Fitting a nanobody to a strand and helix surface of Peptostreptococcus thioredoxin

This site on Peptostreptococcus thioredoxin posed a mixed chemical problem. Its strands offered backbone groups for hydrogen bonding, its helices and loops presented leucines and aromatic rings, and charges of both signs lay among them. A binder had to cover the greasy parts without stranding the polar ones. All structures and outcomes described here were predicted by computer, and none was measured.

The target sequence: MKLLVWNKENSIEDVIKKDKIVILEFGSEVCGACKSINYKLSNWIEEREGIVGYYIAVEDNMELAAELGIFSSPVVMVYVEEALTIREAGYFGLEQILKDILRYKNLLEDK

The starting nanobody: QVQLVESGGGLVQAGGSLRLSCAASGSTFRLDNMGWYRQAPGKQREVVATSLGNGKTLYADSVKGRFTISRDNDKNTVDLQMNNLKPEDTADYYCRATHFPFRGPSDNYWGQGTQVTVSS

Predicted complex (target, then binder):
């Protein structure tokens, strides 16, 4: 699955239901690290089933960002079974986030 | 500031039961996810059971039907009732809790662990 660009055609409440694991990446045009995170995350998601990701441009979604308390970029949010399970902002620890997602994915798939 | 304190570990015969308890102290806020992990000698740490912030629970397949996670949000505690214990359940058990502040990175808290030994 690829990292999709969220364009407001559905609510965030609907987005977190798209799969068992949903990743939201908040970024902006002025964020130097955001392009690298977007690339790595998109490639990582593409190799896996049961995970859907969305990129959300903060400059185009100021109301949502304010509602979620997002005041800087990047932010990564991970929902597992519709529950917010990982939220990281500022300092970039993407590799640890990916490892944690795999742990949750294994709980859902190792039946 | 937040400290997780586990209790209830010990030595038990196969087929027996134990109840682990984890209490968060120093917190002025409700924690989001609370759960239990374990690590047996020579193995990677694995998640055992998690009570998610929305009230859903997840269990590793190896413990489904035998372990029950329960949570008290008023006291910020999470317990693990372990029934029909097997030697394979022998491990150090760790409590984990998370807090997702409105701003900034998540906070993750770990206990120091409590040992469970199941003898045959």

Numbering runs sequentially along each chain, without an antibody scheme. In the starting model, the binder's CDR3 loop laid Phe100 along target residues Leu84 to Arg87, Phe102 against Glu67 to Gly69, and Arg103 against Phe71. In CDR2, Leu52 and Asn54 covered target Ala83, Lys56 formed a salt bridge with Glu81, and Leu58 rested on Leu107 and Leu108. Each variant was compared with the working design, the best one up to that point, and replacements always refer to the binder.

L58F + F100G scored far below the starting design. Leu58 had packed against the target's helical leucines and Phe100 along its strand, but the variant had no reliable predicted pose. Glycine removed a broad hydrophobic surface, while phenylalanine added bulk at position 58. Either could have been responsible.

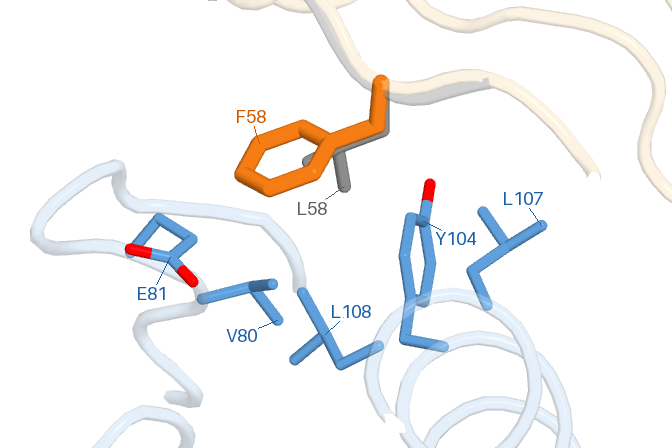
L58F, laid onto the earlier pose near target Tyr104, Leu107 and Leu108, with the old side chain gray, the new one orange and target residues blue. Each close-up shows one of several predicted models, with close polar atoms joined by dashes; some don't hold up in repeat predictions, and the text doesn't count them.

R103G + N108D scored above the starting design and became the working design. The binder's Arg103 had leaned on target Phe71, whereas glycine only grazed Gly69, Phe71 and Arg87. The binder's Phe102 now reached Phe71 and left Glu67, and its framework Val47 gained contact with the target's own Arg103. Binder position 108 made no lasting contact before or after. Removing a positive charge near target Arg87 may have helped, as may glycine's flexibility, but the two replacements were not separated.

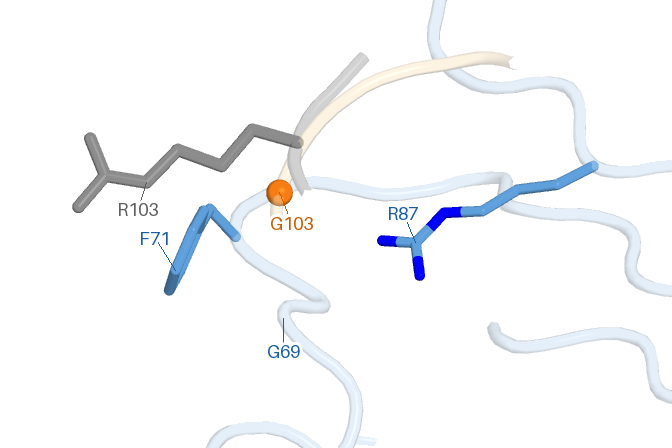
R103G beside target Gly69, Phe71 and Arg87.

S106N scored far below the working design. Ser106 in CDR3 had hydrogen-bonded to the backbone of target Arg87, including a main chain to main chain bond, and with asparagine no dependable pose emerged. Such pairing holds two chains close together, so the larger side chain may not have fitted.

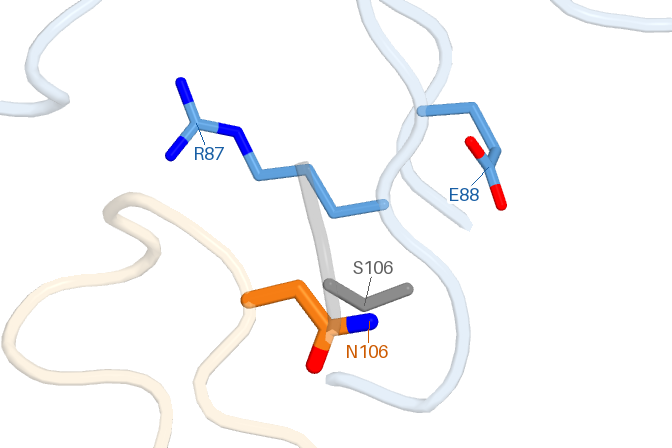
S106N beside target Arg87 and Glu88.

Y59W + G103S also fell far below the working design, with no convincing placement on the target. Tyr59 in CDR2 had only brushed target Leu107, and Gly103 had sat lightly by Gly69, Phe71 and Arg87. These faint contacts did not explain the result. Tryptophan's bulk and the loss of glycine's backbone freedom were both possible causes.

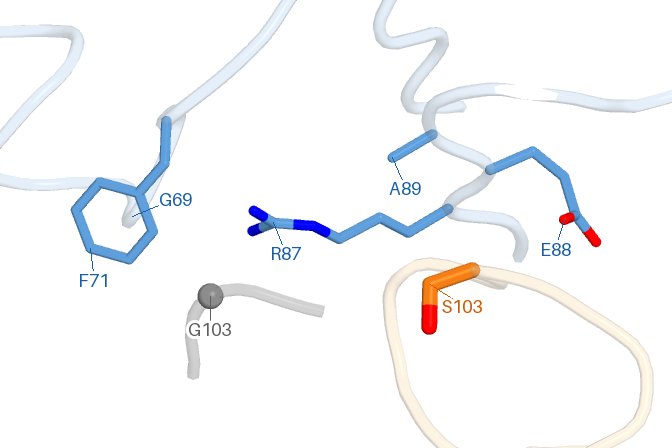
G103S, laid onto the earlier pose near target Gly69, Phe71 and Arg87.

L58M scored about level with the working design, which stayed as it was. Methionine kept leucine's packing on target Leu107 and Leu108 and also reached Val80, while the binder's Val47 lost contact with target Arg103. The hydrophobic patch apparently accepted another flexible, nonpolar side chain without rewarding its extra reach.

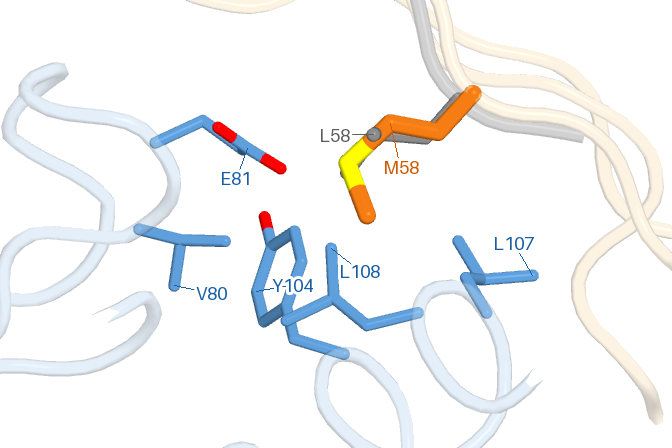
L58M among target Val80, Tyr104, Leu107 and Leu108.

F102V likewise left the score about unchanged and was not carried forward. Phe102 had packed against target Leu68, Gly69 and Phe71, whereas valine merely skimmed Glu67, Leu68 and Gly69. That so much contact could go at no evident cost suggested that the ring was not essential.

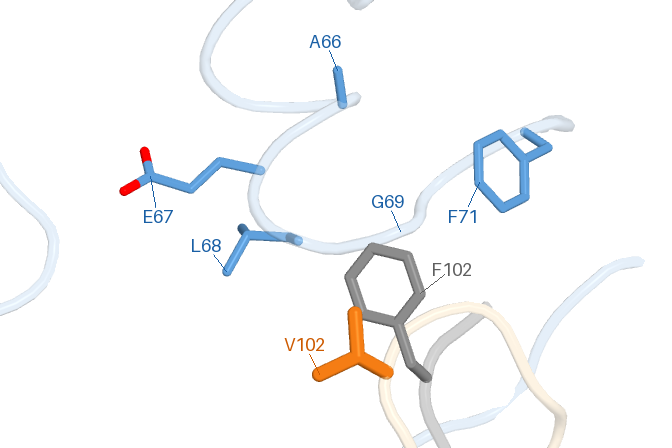
F102V beside target Glu67, Leu68, Gly69 and Phe71.

N33R scored far below the working design. Asn33 in CDR1 had made a hydrogen bond to the backbone of target Leu84, and the arginine variant could not be placed with confidence. Arginine is much longer and positively charged, and either property may have suited this spot poorly.

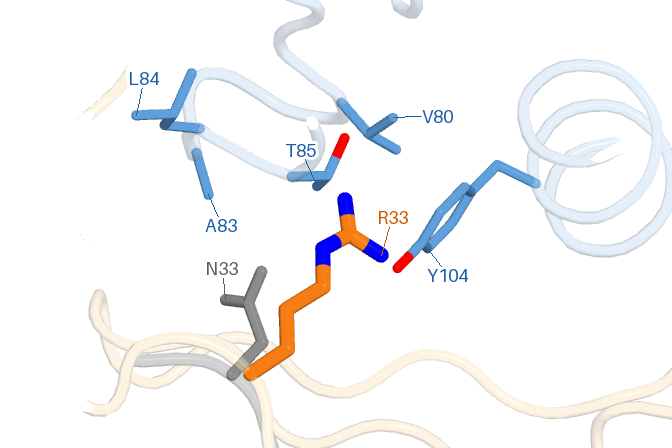
N33R, laid onto the earlier pose near target Leu84, Thr85 and Tyr104.

F102H came in below the working design. Phenylalanine's packing on target Leu68, Gly69 and Phe71 gave way to glancing contacts from Ala66 to Gly69. Valine had lost similar packing without penalty, so the likelier difficulty was histidine's polarity beside a largely nonpolar patch.

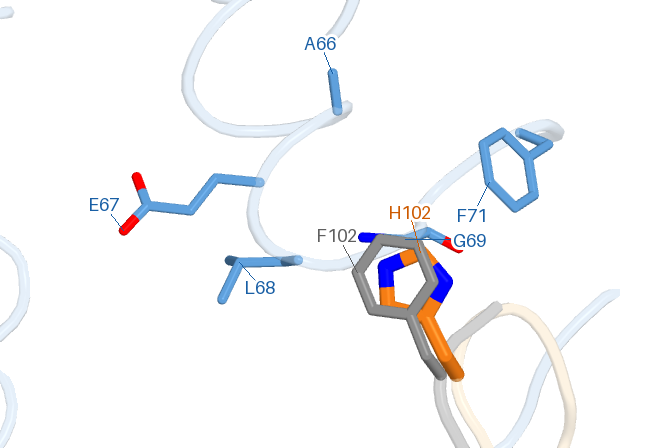
F102H beside target Ala66 to Gly69 and Phe71.

F102W scored far below the working design. Where phenylalanine had fitted against target Leu68, Gly69 and Phe71, tryptophan yielded no trustworthy pose. Taken with valine and histidine, this suggested a position that tolerated a smaller nonpolar group but had little room for a double ring.

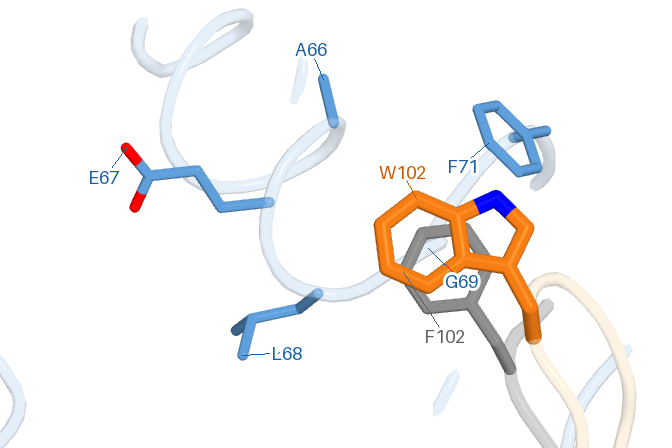
F102W beside target Leu68, Gly69 and Phe71.

T98I scored above the working design and was kept, joining R103G + N108D. Thr98 in CDR3 had made no persistent contact with the target, and isoleucine only just touched Thr85. So light a contact hardly explained the gain. Isoleucine keeps threonine's branched shape but is entirely nonpolar, and it may have supported the loop near the strand.

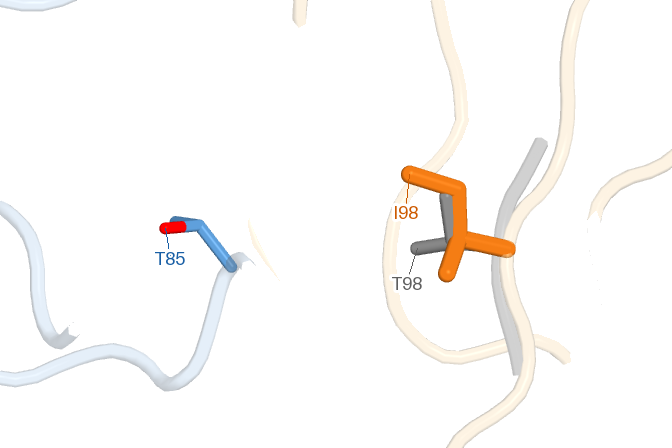
T98I beside target Thr85.

L58I + S106A scored below the new working design. Isoleucine retained the packing on target Leu107 and Leu108 and added Tyr104, while alanine preserved the main-chain bond to Arg87. The binder's Lys56 also gained a salt bridge with Glu82, and its Arg96 was no longer close to the like charge of target Arg103. These seemingly favorable contacts did not account for the drop. Isoleucine's different branching or the loss of serine's hydroxyl could have been the cause.

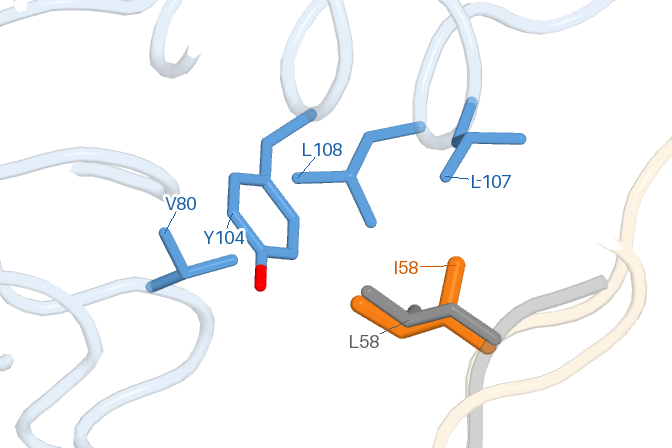
L58I among target Val80, Tyr104, Leu107 and Leu108.

G103R, which restored the original residue, scored far below the working design. Glycine's light contact with target Gly69, Phe71 and Arg87 was replaced by no credible pose at all. This isolated position 103 and showed that glycine was strongly preferred to arginine in this background. The starting design had accommodated arginine, however, so any crowding or repulsion from Arg87 probably depended on the rest of the loop.

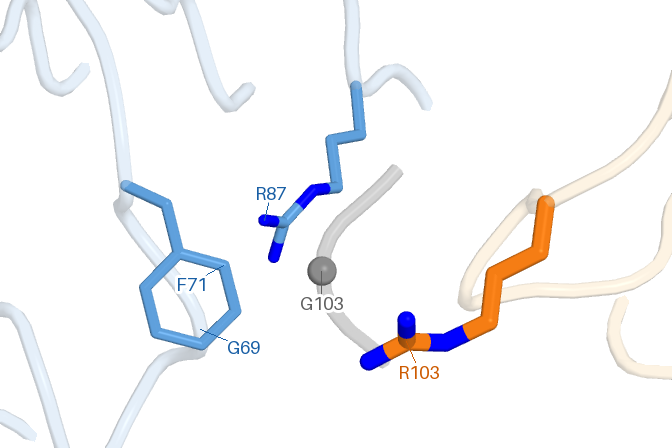
G103R, laid onto the earlier pose near target Gly69, Phe71 and Arg87.

N33S landed below the working design. The hydrogen bond from Asn33 to the target's Leu84 backbone disappeared, and serine found no steady partner in its place. It was probably too short to reach the target from CDR1.

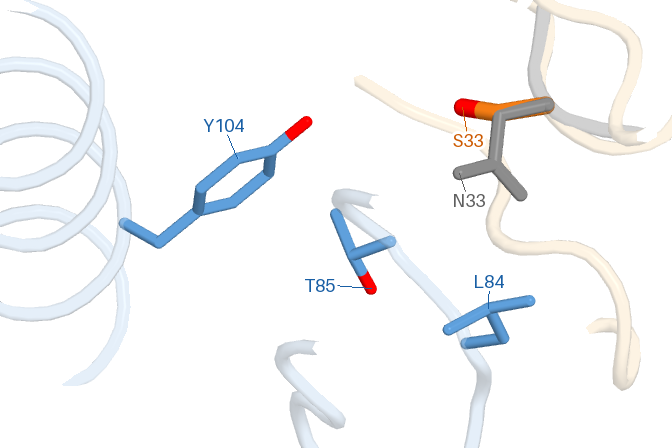
N33S near target Leu84, Thr85 and Tyr104.

L52Y + F102L scored far below the working design, and its pose was left uncertain. Leu52 had covered target Ala83, and Phe102 had covered Leu68, Gly69 and Phe71. Because valine had been tolerated at position 102, the bulky tyrosine at 52 was the more natural suspect, although neither replacement was tested alone.

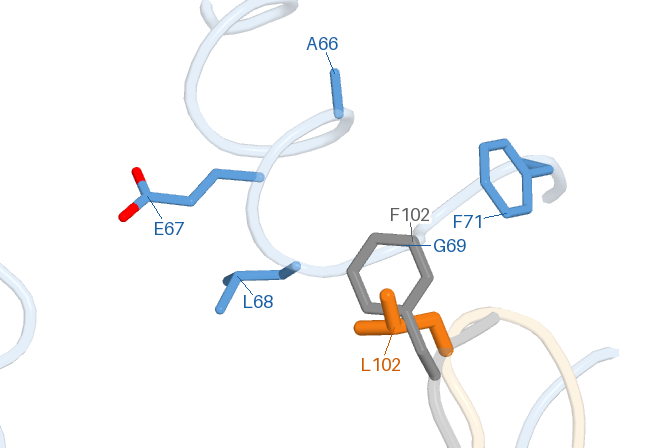
F102L beside target Leu68, Gly69 and Phe71.

F100Y scored below the working design. Tyrosine still packed on target Leu84, Thr85 and Ile86 and added a hydrogen bond to the Thr85 backbone. It lost phenylalanine's contact with Arg87, however, and the binder's Asn33 lost its bond to Leu84. Accommodating the hydroxyl seemed to disturb the surrounding fit by more than the new bond repaid.

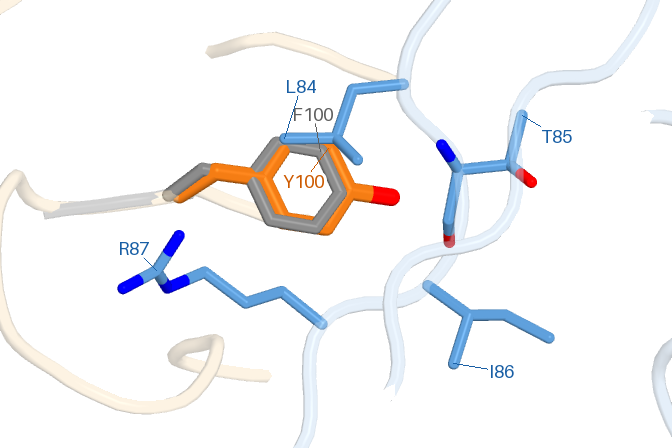
F100Y along target Leu84 to Arg87.

N54L also scored below the working design. Asn54 had hydrogen-bonded to the backbone of target Glu81 while touching Ala83. Leucine packed on Glu82 and Ala83, but its side chain could make no such bond, and the binder's Leu52 lost its own contact with Ala83. This acidic turn appeared to suit a polar partner better than a greasy one of similar size.

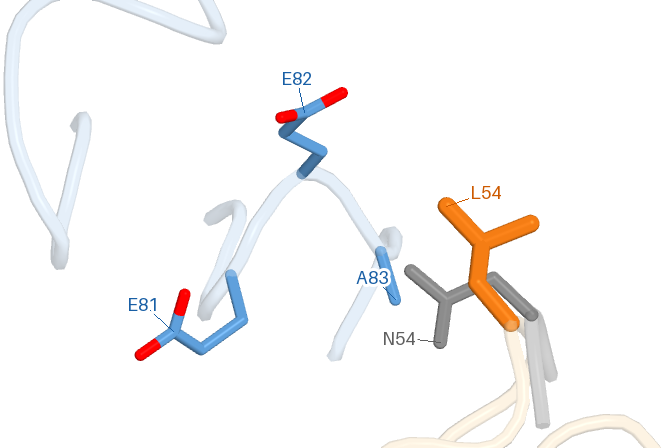
N54L beside target Glu81, Glu82 and Ala83.

N33E scored above the working design and was adopted. Glutamate gave up asparagine's bond to the target's Leu84 backbone, and instead packed against Tyr104 and hydrogen-bonded to it. Serine had lost the old bond with nothing in return, and arginine had offered length with the opposite charge. The position therefore seemed to favor a hydrogen-bond acceptor long enough to reach the tyrosine.

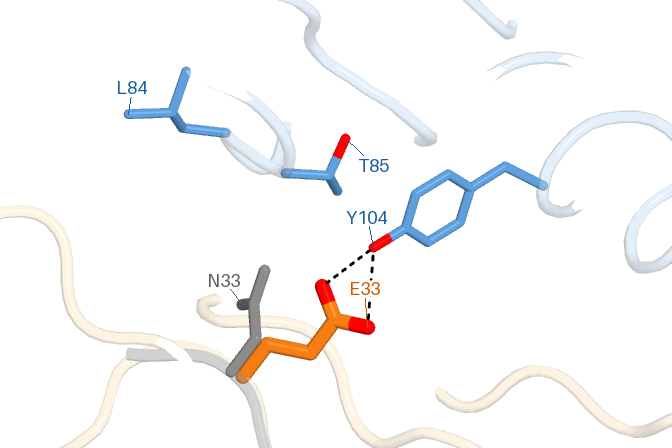
N33E near target Leu84, Thr85 and Tyr104.

That variant was the best overall. It carried N33E + T98I + R103G + N108D, scored far above the starting design, and had a confidently predicted interface.

The final nanobody: QVQLVESGGGLVQAGGSLRLSCAASGSTFRLDEMGWYRQAPGKQREVVATSLGNGKTLYADSVKGRFTISRDNDKNTVDLQMNNLKPEDTADYYCRAIHFPFGGPSDDYWGQGTQVTVSS

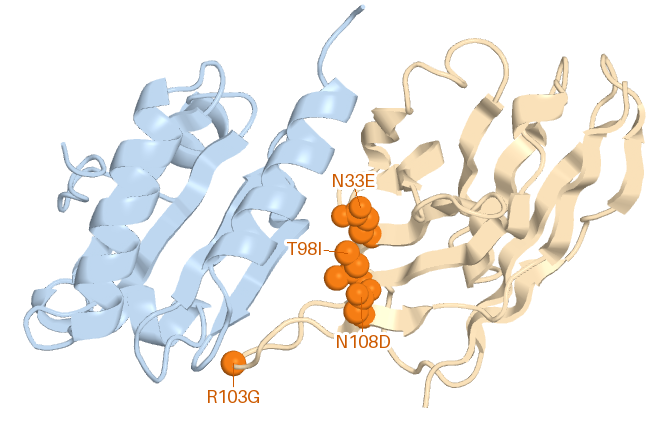
The final complex, with the target pale blue, the binder pale orange and the side chains that differ from the start shown as orange spheres.

Taken together, the predictions favored a binder that followed the target's Leu84 to Arg87 strand closely, with phenylalanine at binder position 100 and a small Ser106 pairing with the Arg87 backbone. They preferred glycine at 103 and isoleucine at 98, while the contribution of Asp108 remained unknown. The target's hydrophobic patches suited nonpolar side chains of moderate size: leucine or methionine at 58 against Leu107 and Leu108, and phenylalanine or valine at 102 by Leu68 and Gly69.

Polar groups were favored where they had a definite partner, with binder Glu33 at target Tyr104 and Asn54 at the Glu81 backbone. The final model also placed binder Lys56 against Glu81, Leu52 on Val80 and Ala83, and framework Tyr37 and Val47 on target Arg103, though none of these was varied alone. The predictions argued against arginine at binder positions 33 and 103, serine at 33, leucine at 54, tyrosine at 100, histidine or tryptophan at 102, and asparagine at 106. On this surface, an added contact did not by itself mean stronger predicted binding.